# Reshaping a nanobody against a bacterial acetyltransferase

The starting design is a nanobody that sits across the strands and neighboring loops of its target, the [ribosomal protein bS18]-alanine N-acetyltransferase of a Mollicutes bacterium. Every structure and binding effect described here is computed, not measured.

Target: MIREVNSDDIIAIQELIKELDSNVQIDINNDPFTHYYLFYEDSEIKGFISYAIIYERCELNYILVKSKYRHQGIASKLIEHMIKYCYNSNCVNITLEVNENNNRAITLYRKYGFKEIAIRKNYYGTEHGILMERVLNRE

Starting design: QVQLQESGGGLVQPGGSLRLSCAASGSFFFARRYGWYRQPPGKQREWVATIADDGYQYYADSVKGRFAISRDNAKNTVYLQMNDLKPEDTAVYYCNAQNFQLNSWGQGTQVTVSS

Predicted starting complex, target first:
């Protein structure tokens, strides 16, 4: 089940985020653009997605899945949820930055129609960021 | 890591103007968005304005037509031009930089609008 984050979830999500960057704090509530959703199953938070919608444009911030639950389609379900939300919010695109060496994430994003549009030199220190975009067509 | 430093706050009479600056420094960092937020006395922090990396500008309804956000990429600096200031604009103003995975805040600069 995917549901919106509320104040009771903050501690658990901050613990999950520490797997990526121990200095990151969730500073929500006063940002009108950022949405936070979690994947909840068996009374446990197994994954989390954060994305910002700035009028018609979406920026993906994070997709995190607990290491013991990876390879079970949770990241795919979180991406599918975001794409559906963006369509319902009249977004025209979704963009993201990904480390050039994160082949697993890049493969996942390509599966969902994201295409490489730029390289951001040293975005991750000595490693490059790849800017990817999915255009949302409403045919 | 990105470090943000605000400046340009102060005391101003109603109808006056101030220009806030936010200097960005630190490691290599490309902000997708810069924003200005403010915290009025005794109230929650609220959004004021945002400038995206493609130059699009967004404003809260309460400041539209009076405030203008801009950026100078050569100086890594974001500005907030505040015109026709009102007592309700009294607040600590914070600069924010958003980079997909990173969200950085400055220390704040006080703006006081009073006669």
């Amino acid at each position: 089940m995917i549901r919106e984050v509320n104040s009771d979830d903050i501690i658990a999500i901050q613990e999950l985020i520490k797997e990526l960057d121990s200095n990151v704090q969730i500073d929500i509530n006063n940002d009108p653009f950022t949405h936070y959703y979690l994947f909840y199953e068996d009374s446990e938070i197994k994954g989390f997605i954060s994305y910002a919608i700035i009028y018609e444009r979406c920026e993906l911030n994070y997709i995190l899945v607990k290491s013991k639950y990876r390879h079970q389609g949770i990241a795919s379900k979180l991406i599918e949820h975001m794409i559906k939300y963006c369509y319902n919010s009249n977004c025209v695109n979704i963009t993201l930055e990904v480390n050039e060496n994160n082949n697993r994430a890049i493969t996942l994003y390509r599966k969902y129609g994201f295409k490489e549009i730029a390289i951001r030199k040293n975005y991750y220190g000595t490693e490059h960021g790849i800017l990817m975009e999915r255009v949302l067509n409403r045919e | 890591q990105v470090q943000l430093q605000e400046s340009g706050g102060g005391l101003v009479q109603p109808g006056g103007s101030l220009r806030l600056s936010c200097a960005a420094s630190g490691s290599f960092f490309f902000a997708r968005r810069y924003g200005w937020y403010r915290q009025p006395p005794g109230k929650q922090r609220e959004w004021v304005a945002t400038i995206a990396d493609d130059g699009y500008q967004y404003y809260a309804d309460s400041v539209k037509g009076r405030f203008a956000i801009s950026r100078d990429n050569a100086k890594n600096t974001v500005y907030l031009q505040m015109n026709d200031l009102k007592p309700e604009d009294t607040a600590v103003y914070y600069c924010n930089a958003q980079n997909f995975q990173l969200n950085s805040w400055g220390q704040g600069t006080q703006v006081t609008v009073s006669s």

Numbering runs sequentially along each chain, not by an antibody scheme. The binder's CDR1 loop pairs Arg33 with target Glu59, CDR2 lies along target Ile54, Tyr55 and Arg57, and CDR3 sets Phe100 against the strands. Framework residues meet the target loop running from Asn30 to Phe33. Each round changes the parent sequence, meaning the best design so far.

## Round 1: Q101R

Gln101 in CDR3 hydrogen-bonds to target Tyr62, Tyr124 and the Glu97 backbone. Of the parent and the Q101R variant, neither is predicted to bind better. Arginine loses those bonds but rests against target Asn61 and Tyr62, which may compensate. Glutamine stays.

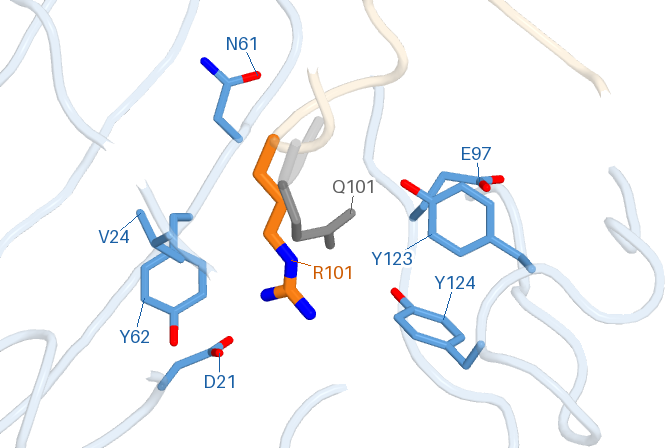
Q101R near target Asn61, Tyr62, Glu97 and Tyr124, with the old side chain gray, the new one orange and target residues blue. In every panel, a dashed line is a polar contact in that particular model; the description keeps to bonds found in a majority of the models.

## Round 2: F28S

Phe28 in CDR1 has no lasting contact with the target. My read on F28S: probably no real difference in predicted affinity. Serine makes no lasting contact either, suggesting that the ring is dispensable. The parent stands.

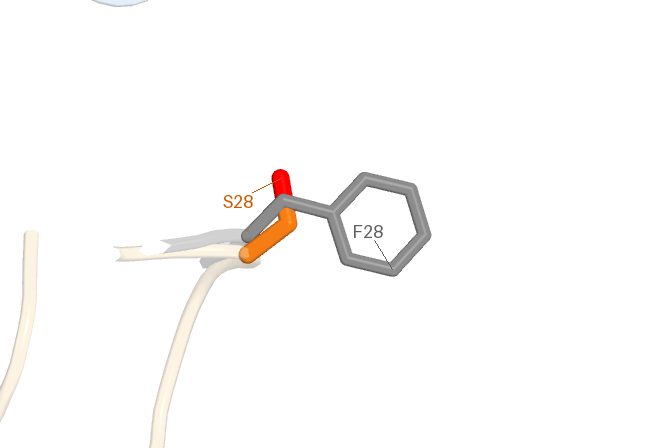
F28S, with the old binder laid onto the new pose and no target residue close enough to draw.

## Round 3: L102K

Leu102 in CDR3 only grazes target Asp21. Applied to the parent, L102K is predicted to be binding-neutral. Lysine forms no stable contact despite the nearby acid, perhaps because it remains in water. The change is not kept.

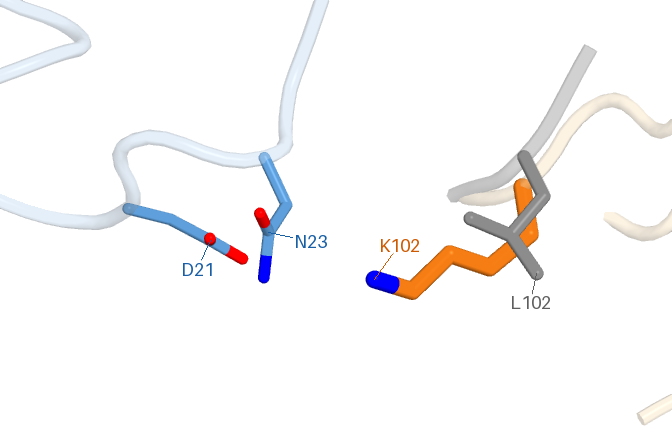
L102K beside target Asp21 and Asn23.

## Round 4: D53E

Asp53 in CDR2 forms a salt bridge with target Arg120. Between parent and variant, the prediction favors neither. The longer glutamate loses the bridge, which suggests this pairing contributes little. Aspartate stays.

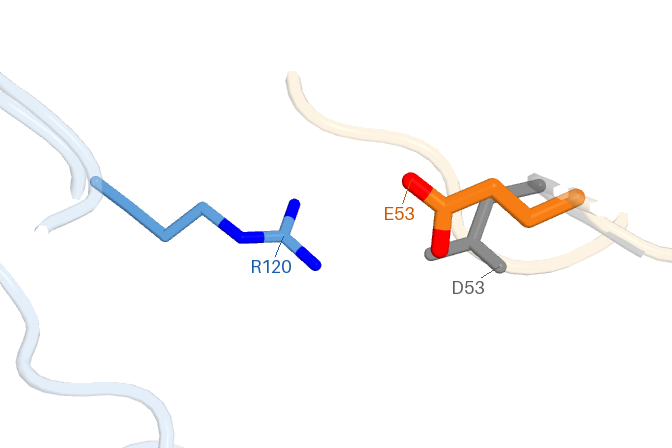
D53E beside target Arg120.

## Round 5: Y59F

Tyr59 in CDR2 does not consistently reach the target. Removing its hydroxyl probably makes no real difference to computed affinity. Phenylalanine is just as uninvolved, so there is apparently little to gain or lose. The parent continues.

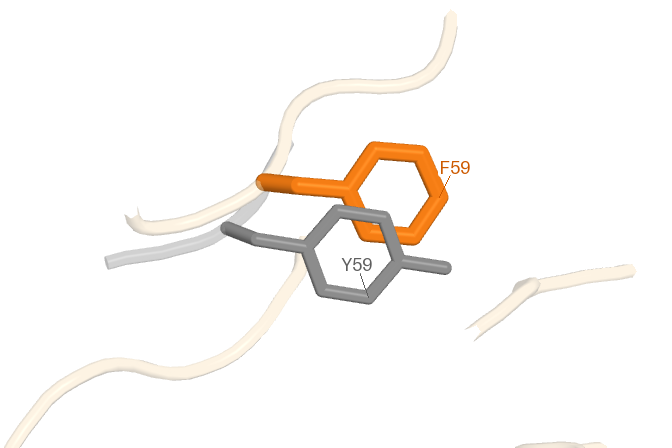
Y59F, with no target residue near enough to show.

## Round 6: R33G

Arg33 in CDR1 leans on target Ile54 and forms a salt bridge with Glu59. R33G is predicted to disfavor binding strongly and is discarded. The variant cannot be placed reliably on the target, plausibly because glycine removes both the charge and the packing of an anchoring side chain.

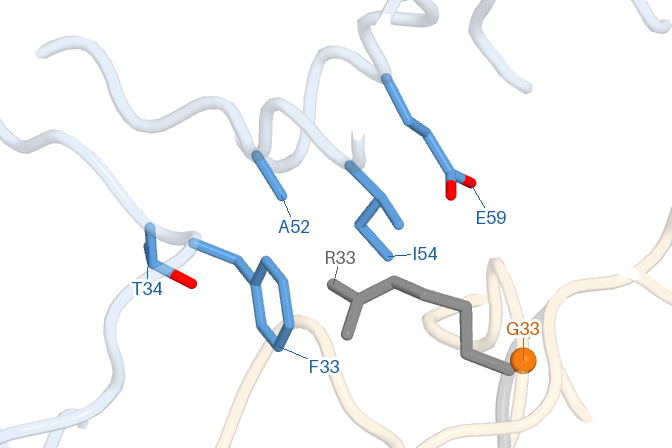
R33G with target Phe33, Ile54 and Glu59.

## Round 7: F28T

Binder Phe28, still without a regular partner, becomes threonine. Neither sequence emerges as the better predicted binder. Threonine merely brushes target Asn122, again suggesting a tolerant position at the interface's edge. Phenylalanine remains.

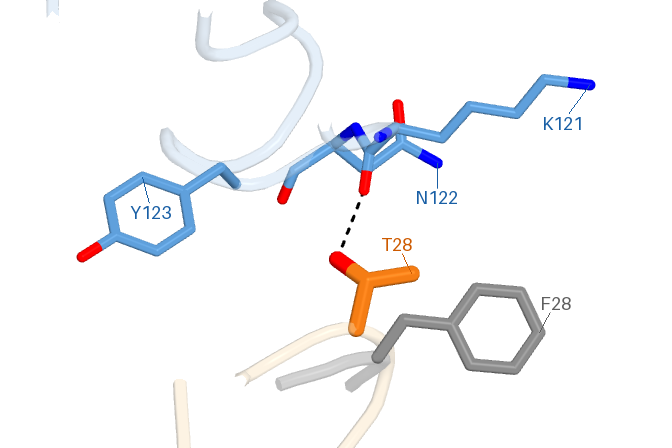
F28T near target Lys121, Asn122 and Tyr123, with the old binder laid onto the new pose.

## Round 8: R32P/Y56L/F100L

Binder Arg32 hydrogen-bonds to target Thr95, and Tyr56 rests on target Arg57. Binder Phe100 covers target Glu59, Thr95, Leu96, Glu97 and Leu131. My read: probably a loss in predicted affinity, so the parent stays.

No dependable pose emerges. Proline may constrain CDR1, and leucine may cover the strands less well than a ring, but the effects cannot be separated.

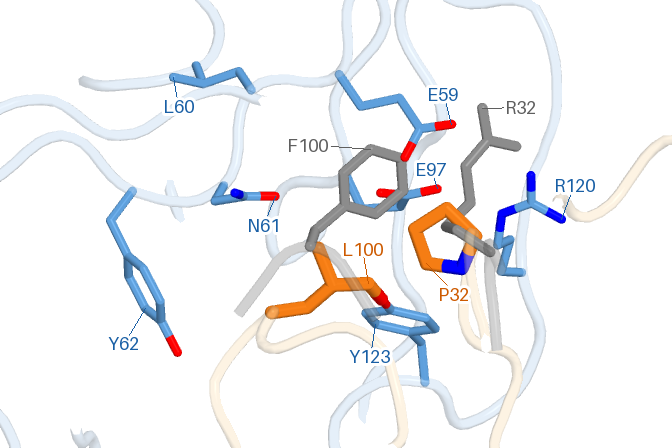
F100L and R32P with target Glu59, Asn61, Glu97 and Arg120.

## Round 9: Y56R

Tyr56 in CDR2 lies against target Arg57. Applied to the parent, Y56R is predicted to favor binding, and it is carried forward.

Arginine forms a salt bridge with target Glu56, while binder Phe30 gains a backbone hydrogen bond to target Arg120. These gains seem to outweigh any repulsion from target Arg57, which remains close.

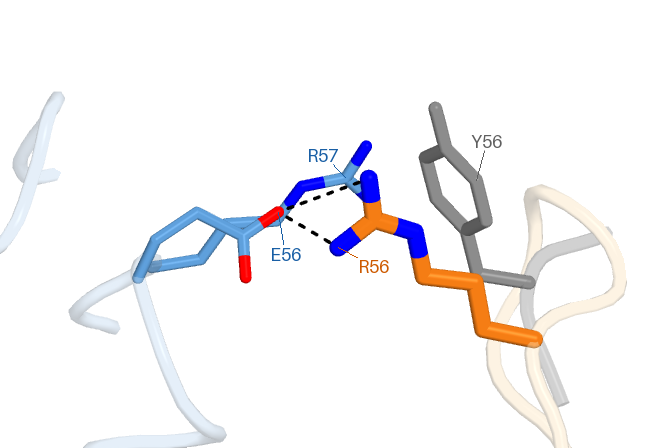
Y56R beside target Glu56 and Arg57.

## Round 10: Y58G

Tyr58 in CDR2 covers target Ile54 and Tyr55. Of the two sequences, the better predicted binder is the parent, which stays.

Glycine only skims target Phe33 and Tyr55. The pose shifts, and although binder Arg32 and Arg33 find new hydrogen bonds, Arg56 loses its salt bridge. This hydrophobic patch probably needs a side chain to hold CDR2 in place.

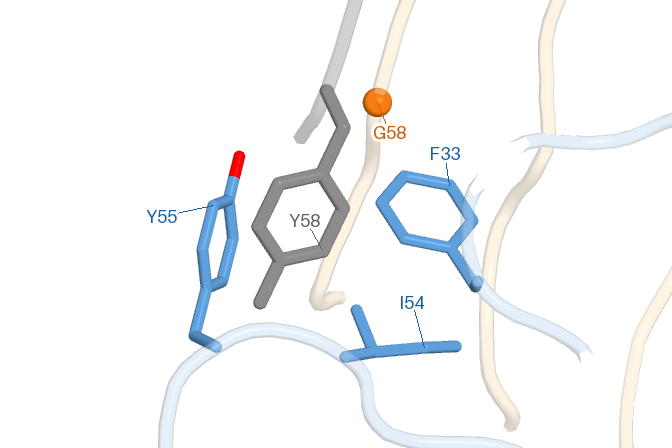
Y58G with target Phe33, Ile54 and Tyr55.

## Round 11: T50F/D54Q/Y58I

In CDR2, Thr50 touches target Phe33, Asp54 pairs with target Arg57, and Tyr58 meets target Ile54 and Tyr55. I read the prediction as a probable loss in affinity, and the set is dropped.

Binder Phe50 reaches target Phe33 and Ile54, but Gln54 has no partner and Ile58 retains only target Tyr55. The pose also moves. Added bulk, the missing charge or isoleucine's shape could each be responsible.

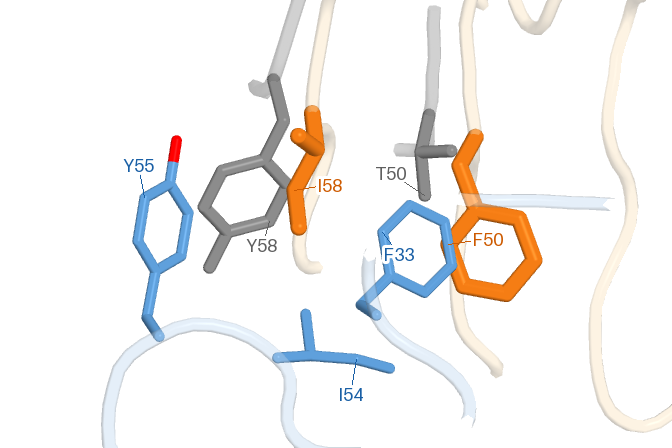
Y58I and T50F with target Phe33, Ile54 and Tyr55.

## Round 12: Y58L/Q98R/Q101N

Binder Tyr58 sits on target Ile54 and Tyr55. In CDR3, Gln98 grazes target Asn61, and Gln101 hydrogen-bonds to target Tyr62 and Tyr124. Together, the changes are predicted to favor binding strongly, and all three enter the parent sequence.

Leu58 adds target Phe33 to the contacts tyrosine made. Arg98 lies against target Asn61 and hydrogen-bonds to it, while Asn101 keeps glutamine's bonds and adds one to target Tyr123. Framework Tyr37 also picks up target Asn29 and Asp31. Better hydrophobic fit and polar reach may both help, but no change can be credited alone.

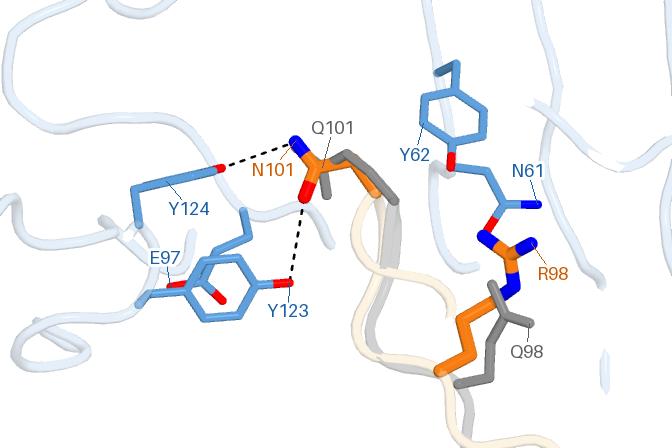
Q101N and Q98R with target Asn61, Tyr62, Tyr123 and Tyr124.

## Round 13: R33V/L58I/R98S

Binder Arg33 pairs with target Glu59, Leu58 covers the hydrophobic patch, and Arg98 bonds to target Asn61. Of the two sequences, the parent is predicted to bind far better and is retained.

Val33 scarcely reaches target Glu59, Ile58 misses target Ile54, and Ser98 has no stable partner. The short, neutral side chains probably cannot replace the arginines, though isoleucine may share the blame.

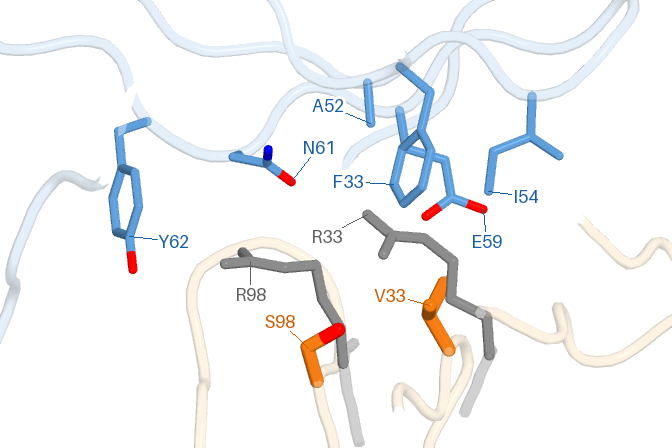
R33V and R98S with target Ile54, Glu59 and Asn61.

## Round 14: F29V/R56M/R98M

Phe29 in CDR1 brushes target Tyr123, Arg56 contacts target Tyr55 and Glu56, and Arg98 holds target Asn61. My read: probably a drop in computed affinity, leaving the parent in place.

Met56 still touches target Tyr55 but cannot form the salt bridge, while Val29 and Met98 make no lasting contact. Methionine offers length without charge, so the loss may reflect the arginines' missing polar tips.

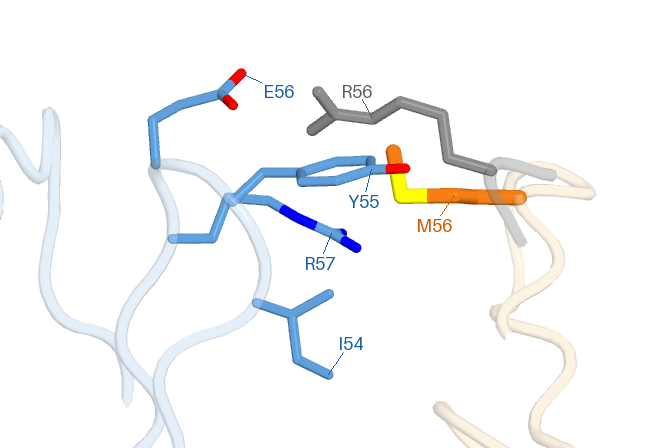
R56M beside target Tyr55, Glu56 and Arg57.

## Round 15: F29L/R33I/T50A

Binder Phe29 grazes target Tyr123, Arg33 engages target Ile54 and Glu59, and Thr50 meets target Phe33. This combination is predicted to disfavor binding heavily and is not kept.

Leu29 loses touch, Ala50 still meets target Phe33, and Ile33 settles against target Phe33 and Ile54. With that packing present, the lost bridge to target Glu59 is the leading suspect, although it is not tested alone.

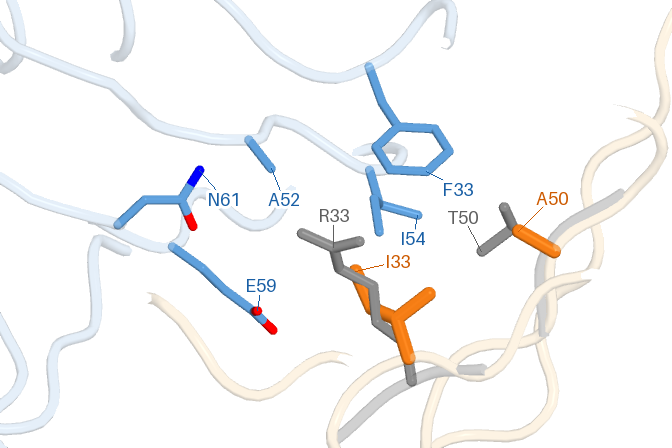
R33I and T50A with target Phe33, Ile54 and Glu59.

## Round 16: R32N/L58G/R98S

In this parent, Arg32 also forms a salt bridge with target Glu59. Leu58 covers the hydrophobic patch, and Arg98 bonds to target Asn61. The better predicted binder is the parent, by a wide margin, so it stays.

Asn32 hydrogen-bonds to target Glu59 without balancing its charge, Gly58 hardly reaches the patch, and Ser98 loses target Asn61. Weakening several sites at once probably explains the size of the drop.

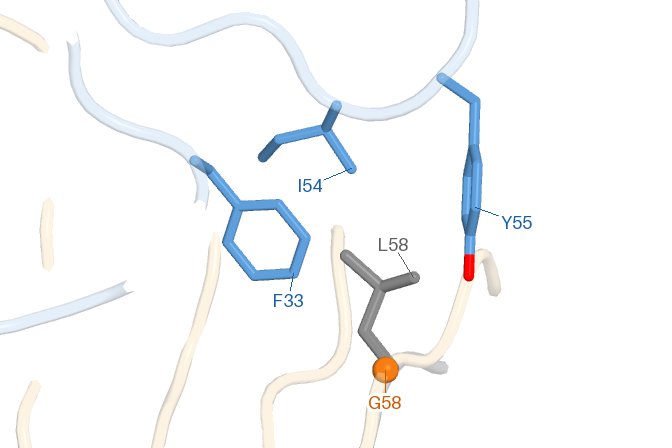
L58G with target Phe33, Ile54 and Tyr55.

## Round 17: R32K/F100Y/N101L

Binder Arg32 pairs with target Glu59, Phe100 lies across the strands, and Asn101 bonds to target Tyr62, Tyr123 and Tyr124. My read: probably a large loss in predicted affinity. None of the changes is kept.

In a shifted pose, Lys32 pairs with target Glu97 but sits near the like charge of Arg120. Tyr100 moves to target Asn61, and Leu101 meets target Val24, Phe48 and Tyr62. The added hydroxyl may not suit phenylalanine's site, and leucine's side chain cannot hydrogen-bond, so either might dislodge CDR3.

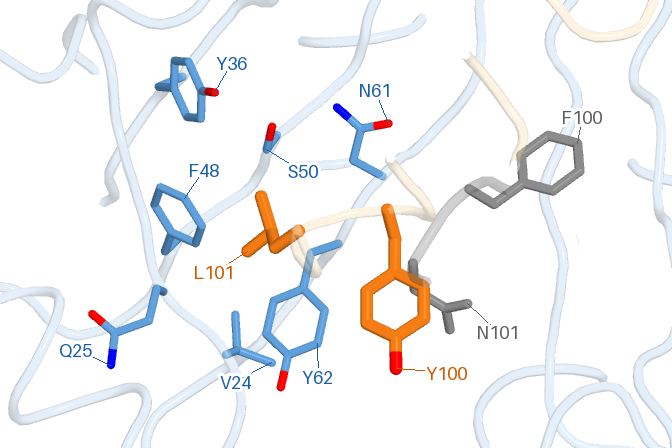
F100Y and N101L with target Val24, Phe48, Asn61 and Tyr62.

## Round 18: L58F

Binder Leu58 contacts target Phe33, Ile54 and Tyr55. Applied to the parent, L58F is predicted to disfavor binding, so leucine stays.

Phenylalanine keeps target Phe33 and Ile54 but loses Tyr55, and framework Tyr37 and Trp47 lose their hold on target Asp31. Both side chains are hydrophobic, so shape is the likely difference.

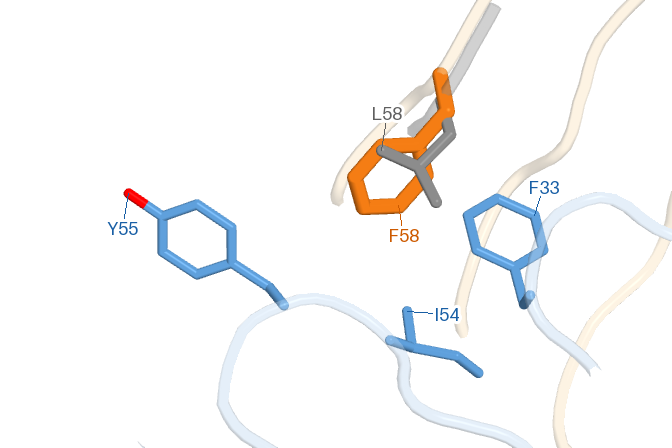
L58F with target Phe33, Ile54 and Tyr55.

## What this target wants from a binder

The best design comes from round 12 and carries Y56R/Y58L/Q98R/Q101N. It is predicted to bind far better than the start, with moderate confidence in the modelled interface.

Final design: QVQLQESGGGLVQPGGSLRLSCAASGSFFFARRYGWYRQPPGKQREWVATIADDGRQLYADSVKGRFAISRDNAKNTVYLQMNDLKPEDTAVYYCNARNFNLNSWGQGTQVTVSS

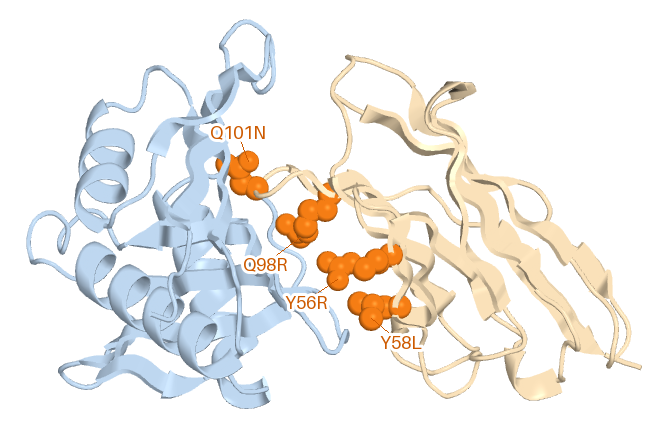
The final complex, with the target pale blue, the binder pale orange and side chains that differ from the start as orange spheres.

The predictions favor positive charge facing the target's Glu59 and Glu56. Binder Arg33 is the clearest case, since every variant lacking it fares far worse. Arg56 is the only change that brings a predicted gain by itself.

At binder position 58, they favor leucine over the target's Phe33, Ile54 and Tyr55. Glycine leaves that patch mostly bare, while phenylalanine and isoleucine each miss part of it. In CDR3, they favor a long hydrogen-bond donor, Arg98, at target Asn61, a plain aromatic ring, Phe100, on the strands, and a short amide, Asn101, among the target's tyrosines. These CDR3 preferences rest on combined changes.

Binder positions 28, 53, 59 and 102 tolerate the substitutions tried but gain nothing from them. The predictions argue against replacing the interface arginines with small or nonpolar residues, and against assuming that any hydrophobic side chain will suit a hydrophobic patch.